Q: The target is a helicase from Siphonobacter, possibly just one domain of it: MVIKEITYGGLSREHLFDRLKGYPIFLNEFAEMLLFSPHFCPSPQQQSLSVAEITVGGLGLQQGGTLEEIRKQARLLGLVECPLEAAFYSRFYFTDQEEVSKKVVNQNPPGALVIYSKPLLADRNFPRGLYLRKIKGDLWLRGYRCSDDYVWSPLDAFLFQVNASSRTLE

The starting binder is a nanobody: EVKLVESGGGLVQPGGSLRLSCAASGFTFSGFDMGWYRQTPGKQRDLVADISFGGKAYYGDSVKGRFTISRDNTKNTVYLQMNSLKPEDTAVYYCAAMALFEDGLDYWGQGTQVTVSS

Backbone model:
Amino acid sequence: MVIKEITYGGLSREHLFDRLKGYPIFLNEFAEMLLFSPHFCPSPQQQSLSVAEITVGGLGLQQGGTLEEIRKQARLLGLVECPLEAAFYSRFYFTDQEEVSKKVVNQNPPGALVIYSKPLLADRNFPRGLYLRKIKGDLWLRGYRCSDDYVWSPLDAFLFQVNASSRTLE
Amino acid sequence: EVKLVESGGGLVQPGGSLRLSCAASGFTFSGFDMGWYRQTPGKQRDLVADISFGGKAYYGDSVKGRFTISRDNTKNTVYLQMNSLKPEDTAVYYCAAMALFEDGLDYWGQGTQVTVSS
Repeated sequence: MVIKEITYGGLSREHLFDRLKGYPIFLNEFAEMLLFSPHFCPSPQQQSLSVAEITVGGLGLQQGGTLEEIRKQARLLGLVECPLEAAFYSRFYFTDQEEVSKKVVNQNPPGALVIYSKPLLADRNFPRGLYLRKIKGDLWLRGYRCSDDYVWSPLDAFLFQVNASSRTLE
Repeated sequence: EVKLVESGGGLVQPGGSLRLSCAASGFTFSGFDMGWYRQTPGKQRDLVADISFGGKAYYGDSVKGRFTISRDNTKNTVYLQMNSLKPEDTAVYYCAAMALFEDGLDYWGQGTQVTVSS
């Protein structure tokens, strides 16, 4: 389990969008819908958090699991949902992402890193969250939708916030 | 070429029933969540019901208990059984195939009119 510190917040949605484009980082339509939703409220102040990358299998779900099953297993390890805002900034911290060229249709792409965040809206047809993908050398920040019965593969990787009360180095 | 073709709409009296069908072609039907949406003039399309690729159904509050969505992956068809119809159910009903991880894959039918009137 790889732990990393990221800093997020302080930019308006318009400035964050400009920063992403200027890198460049490419966004799909679902990611833009999340960023420009009136329900997404950017923080005026910078904040830091510790994040951890873990596979569904690493959570003990050797046959895969739903987002709810993944959430429950993560909580047992002191891992919690990331703020959605932090997910946008996380792209800047994972630029060494491995590219996997195996094609899938309408499923989580192999090699993607999914940012586990709470849904912005209860509407199932609104984007559920964000994932990081590298395509032909380009860095993508992409939104996705999924039903609550979608079963994630044991090889699928998620990013969680490390709960401060669970950060024991001793 | 992707096609979604709705059928089964029409005029029905309050309390009556209709069964809508949506025949799909040109894509891997079993890999998509499918849905029915409805629209009245001047309003946005509202979710009526959707069904995951795994067969789990979800319903809008106004139709729960009266409508049933189902799918047949061997016939590439999604159905909407509408019972206890009310004048408020009058709308154009659209079949949709919903993208999950790749935007630009949403597919929509042309719509079928359902009119509930005495």

How does it sit on the target?

A: Every structure and binding outcome here is a computational prediction, not a measurement. Residues are numbered sequentially along each chain, without an antibody scheme.

The binder's CDR3 lays L100 between target N106 and R145 and settles F101 among target Y131, Y144, Y150 and W152. Salt bridges surround this core: binder D33 and D50 pair with target R124, binder D103 with R142, binder D106 with R145, and binder K56 with D148.

Q: In CDR3, A99 hydrogen-bonds through its backbone to target R145. Would binding suffer with A99→P?

A: No, binding is predicted to improve, and this candidate becomes the template for further mutations. Proline keeps the backbone bond, and its ring may hold the loop in a favorable shape. Binder E102 gains contact with target N106, while binder D103 lets go of target N28 and E29.

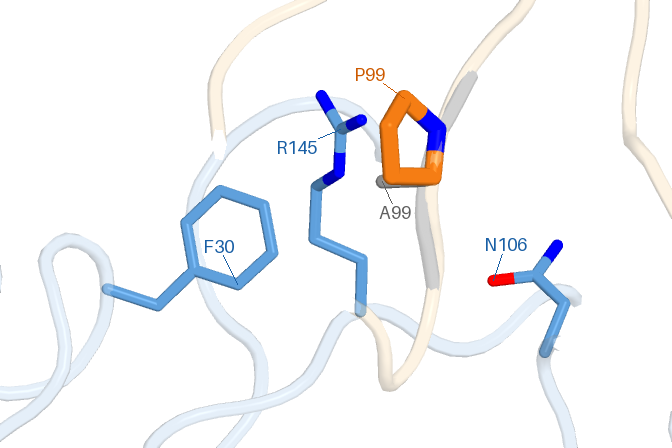
A99→P, with the old side chain in gray, the new one in orange and target F30, N106 and R145 in blue. Each close-up shows one of several predicted models, with close polar atoms joined by dashes; the text counts only contacts that most of the models share.

Q: Next door, L100 rests against target N106 and R145 and bonds to both through its backbone. Is L100→W likely to reinforce the interaction?

A: No, it is predicted to undermine it severely. No reliable bound arrangement emerges, so any reason is tentative, but tryptophan may be too bulky where the two backbones run so close.

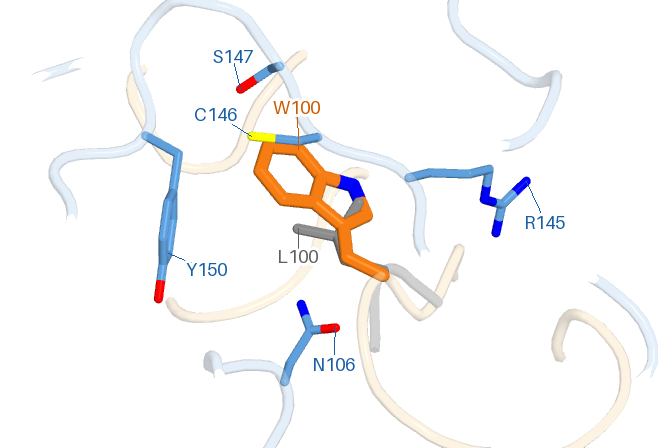
L100→W beside target N106, R145 and Y150.

Q: E102 in CDR3 touches target N106 and hydrogen-bonds to its backbone. Is E102→N a good or a bad idea for binding?

A: A bad idea; predicted binding drops. Asparagine gives up N106 and makes a backbone hydrogen bond to target R142 instead. Glutamate's longer reach may be what keeps the N106 loop engaged.

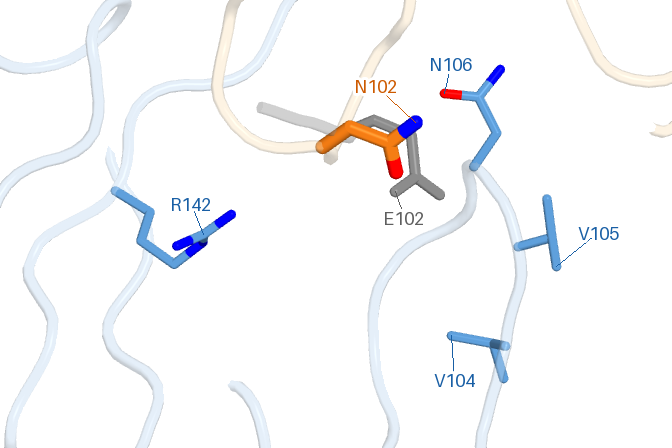
E102→N with target V105, N106 and R142.

Q: Y58 in CDR2 lies against target R124. Which binds more strongly, Y58→F or the template?

A: The template, according to the prediction. Phenylalanine still lies against R124, so the contacts do not explain the loss, though the missing hydroxyl is the only chemical difference.

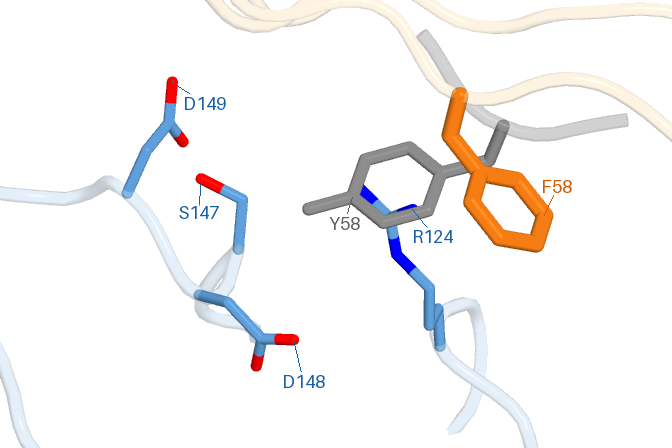
Y58→F near target R124, D148 and D149.

Q: G104 in CDR3 only grazes target E29 and F30. Is G104→I expected to enhance or reduce affinity?

A: It is expected to reduce it. Isoleucine finds no lasting partner, and binder F101 stops packing against target N106, although binder F32 picks up target V105. The loop may need glycine's backbone freedom, which a branched side chain restricts.

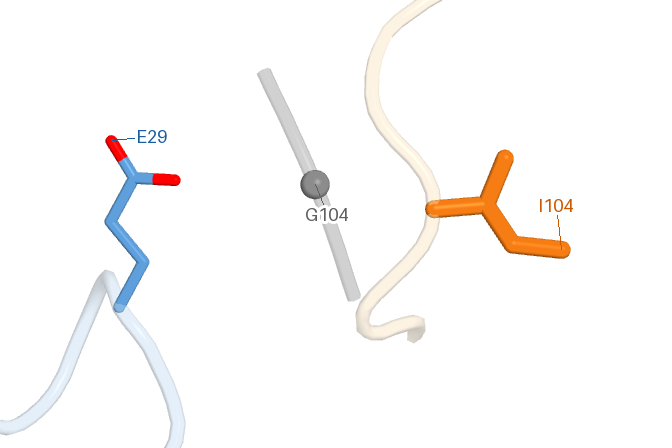
G104→I and target E29.

Q: F101 in CDR3 sits among the target's aromatic rings and its N106 to N108 stretch, with backbone bonds to target N106 and Y131. If F101→N were made, would binding suffer?

A: Yes, predicted binding suffers greatly, and the nanobody can no longer be placed with confidence. A small polar amide probably cannot fill the space that a phenyl ring occupies among those aromatic side chains.

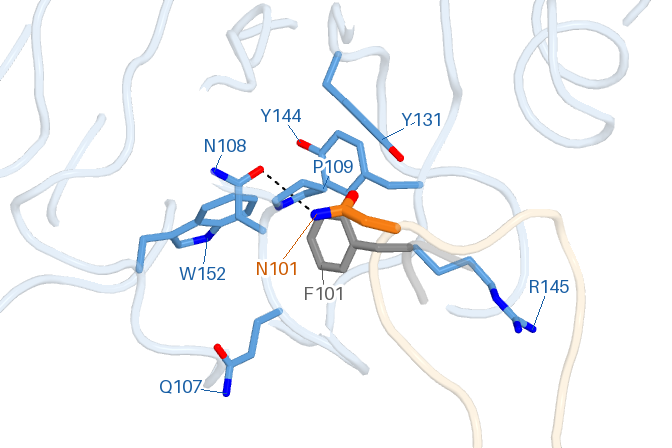
F101→N among target Y131, Y144 and W152.

Q: Back to binder L100, between target N106 and R145. Is L100→F likely to strengthen the interaction?

A: No, the modelled interaction weakens. Phenylalanine keeps leucine's contacts and adds target C146, S147 and Y150, but binder D33 loses its salt bridge to target R124. As with tryptophan, the extra bulk may disturb the fit, so touching more of the target need not help.

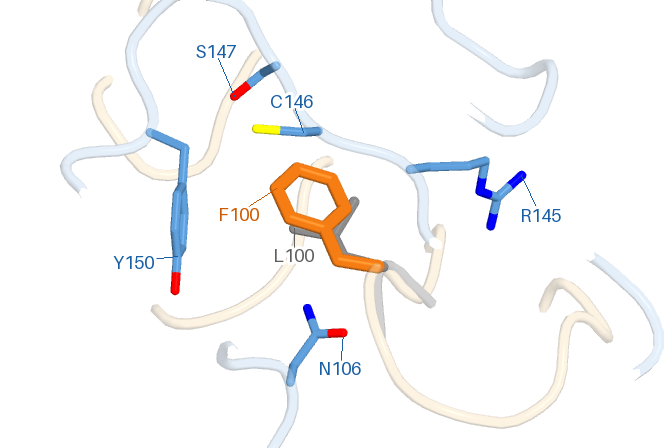
L100→F with target N106, R145, C146, S147 and Y150.

Q: D33 in CDR1 makes that bridge to target R124. Good idea or bad idea, D33→A?

A: Bad idea, as computed affinity falls. Alanine has no persistent contact with the target, and the lost charge pairing is the likely cost.

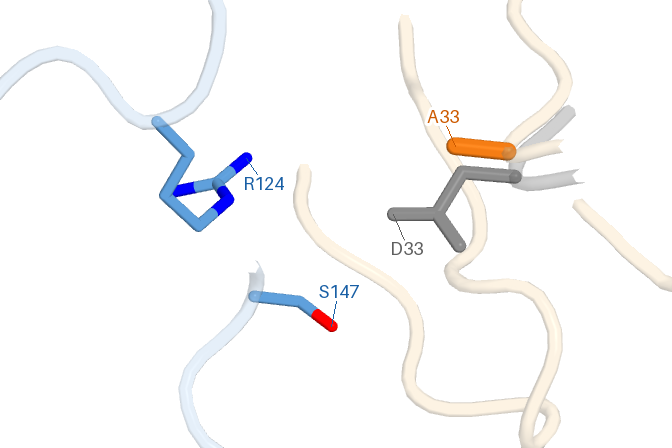
D33→A near target R124 and S147.

Q: Binder Y58 leans on the same arginine. How does Y58→D rank against the template?

A: The template is predicted to bind more strongly. Aspartate does form a salt bridge with target R124, but binder D33 and D50 already serve that charge. Another acid probably adds too little to repay the loss of tyrosine.

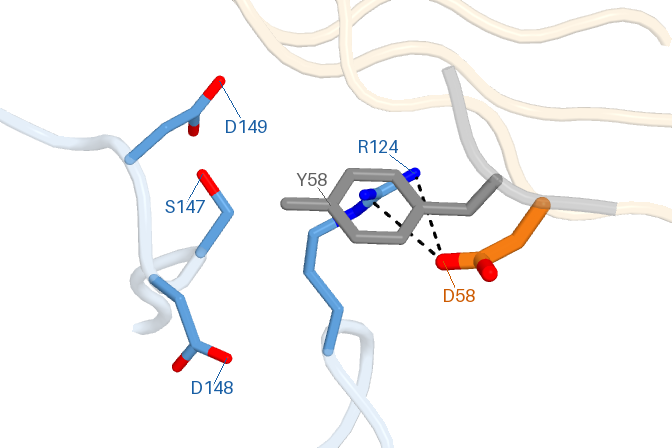
Y58→D with target R124, D148 and D149.

Q: D50 in CDR2 also pairs with target R124. Should D50→W be affinity-enhancing or affinity-reducing?

A: It is expected to be sharply reducing, and it yields no trustworthy model of the complex. The mutation removes a charge and adds a large ring at once, and either could be responsible.

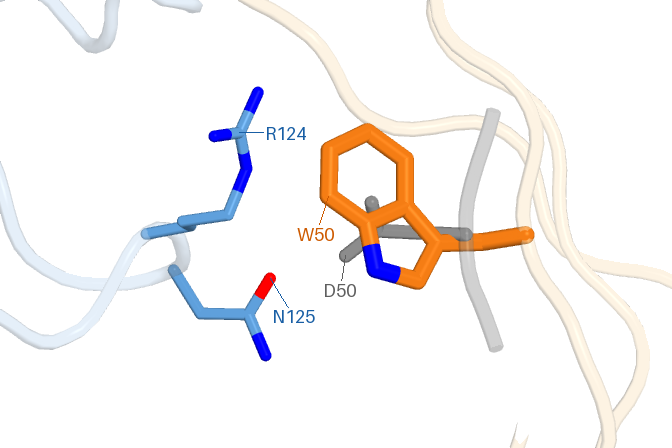
D50→W beside target R124 and N125.

Q: G54 in CDR2 just brushes target D149. Would G54→R hurt binding?

A: No, predicted binding improves, and the mutation joins A99→P in the template. Arginine hydrogen-bonds to the backbone of target D149 and lies along D149 and V151, while binder Y58 gains a hydrogen bond to target D148. The long side chain seems to reach surface that glycine leaves unused, and its positive charge plausibly suits this acidic loop.

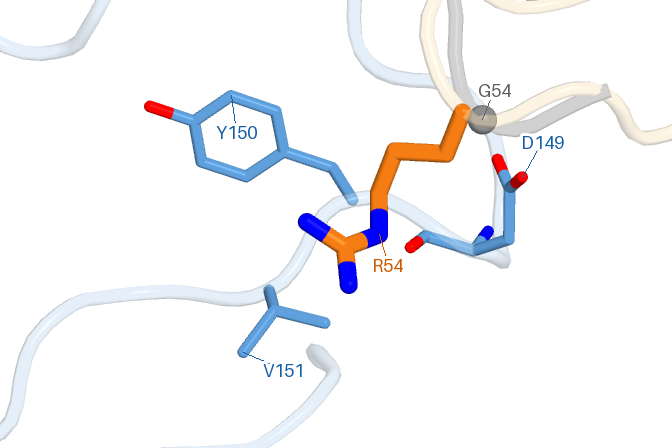
G54→R with target D149, Y150 and V151.

Q: So binder Y58 now contacts both target R124 and D148. Is Y58→L likely to reinforce the interaction?

A: No, it is predicted to undermine it badly. Leucine scarcely reaches R124 and cannot make the bond to D148. With phenylalanine and aspartate also falling short, the position appears to want the ring and hydroxyl together.

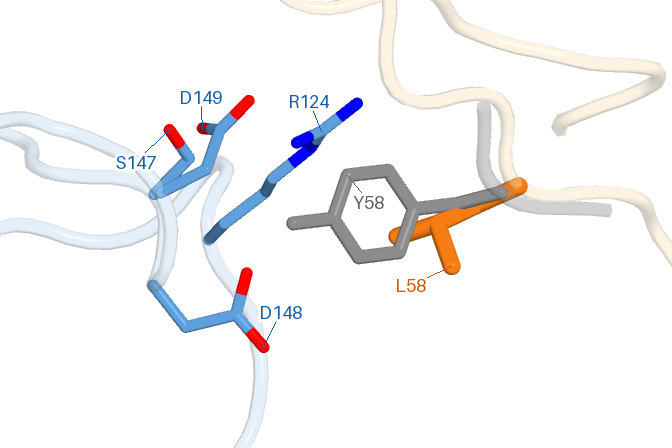
Y58→L near target R124 and D148.

Q: D103 in CDR3 forms a salt bridge with target R142. Is D103→P a good or a bad idea?

A: A very bad one for predicted binding, with no dependable placement on the target. Proline cannot pair with arginine, and it may also force the backbone into an unsuitable shape. Its benefit at binder position 99 does not transfer along the loop.

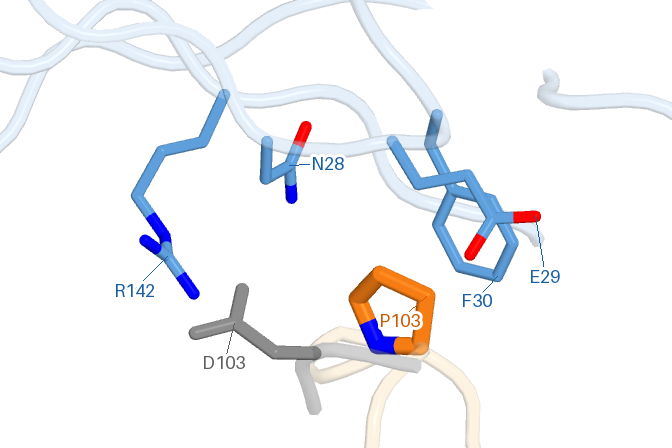
D103→P with target E29, F30 and R142.

Q: Binder E102 still holds target N106 through packing and a hydrogen bond. Which is stronger, E102→W or the template?

A: The template, by a wide predicted margin. Tryptophan leaves N106 for target F30 and R145, bonding backbone to backbone with the latter. The whole binder seems to shift: its F53 trades target Y150 for D149, and its R54 loses both the D149 hydrogen bond and the V151 contact. Both replacements for E102 abandon target N106, which suggests that this link matters.

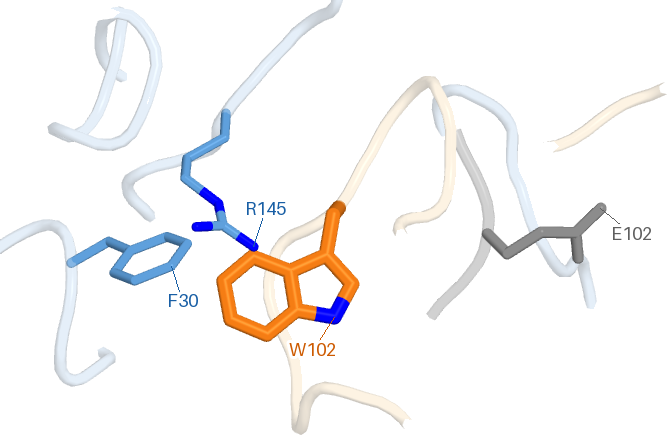
E102→W near target F30 and R145, with the old binder laid onto the new pose.

Q: M98 in CDR3 makes only glancing contact with target N106, N125 and R145. Is M98→W expected to raise or lower affinity?

A: It is expected to lower it greatly. Tryptophan packs against N125 and R145 with no contact lost elsewhere, so the contacts leave the drop unexplained. Crowding at the base of the loop is one possibility.

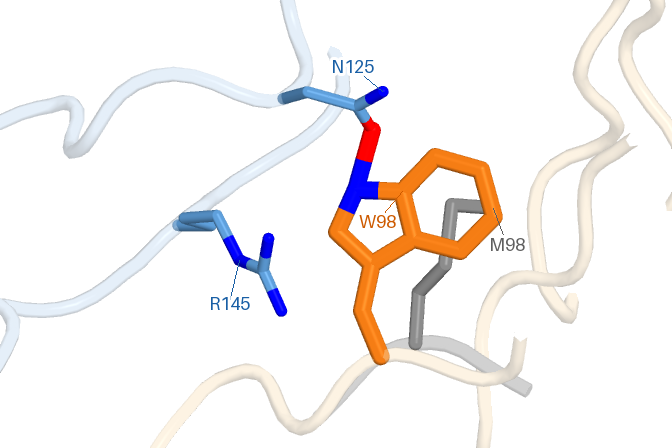
M98→W beside target N125 and R145.

Q: G31 in CDR1 bonds through its backbone to target N106. If G31→R were made, would binding suffer?

A: No, modelled binding improves, and the mutation is kept. Arginine preserves that bond, rests against target V105 and hydrogen-bonds to target Q107. It probably extends the hold on a loop that CDR3 already grips.

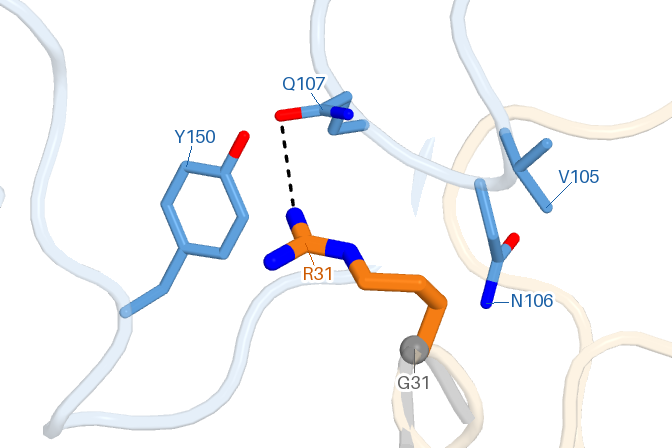
G31→R with target V105, N106 and Q107.

Q: Which candidate ranks best overall?

A: The one carrying G31→R/G54→R/A99→P: EVKLVESGGGLVQPGGSLRLSCAASGFTFSRFDMGWYRQTPGKQRDLVADISFRGKAYYGDSVKGRFTISRDNTKNTVYLQMNSLKPEDTAVYYCAAMPLFEDGLDYWGQGTQVTVSS

It is predicted to bind far better than the starting design, and its interface is modelled with confidence.

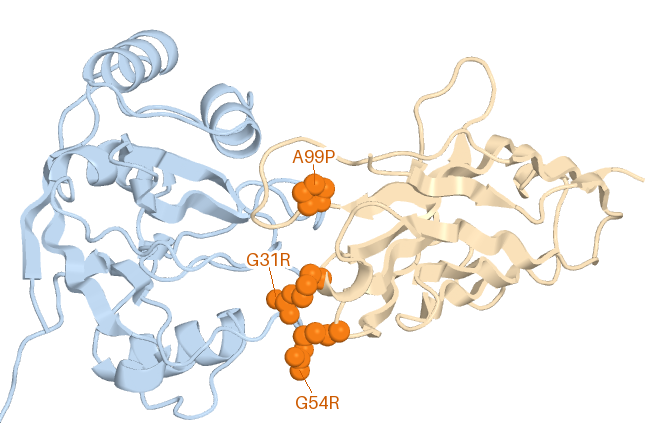
The final complex, with the target in pale blue, the binder in pale orange and the side chains of G31→R/G54→R/A99→P as orange spheres.

Q: What does this target want from a binder?

A: The predictions favor a closely fitted CDR3, with proline at 99, leucine at 100 rather than a larger ring, and phenylalanine at 101 in the target's aromatic cluster. They also favor glutamate at 102 to reach target N106, and glycine at 104.

Around that core, they favor acids facing the target's arginines: binder D50 for R124 and binder D103 for R142, with binder D106 pairing with R145 though never varied. Binder D33 is preferred to alanine, although its salt bridge is absent from the final model. Binder position 58 does best as tyrosine, and arginines at 31 and 54 add hydrogen bonds and packing on the target's loops.

They disfavor tryptophan at binder positions 50, 98, 100 and 102, proline at 103, and a small polar residue at 101. Added bulk is predicted to pay where it reaches unused surface and leaves the core contacts in place.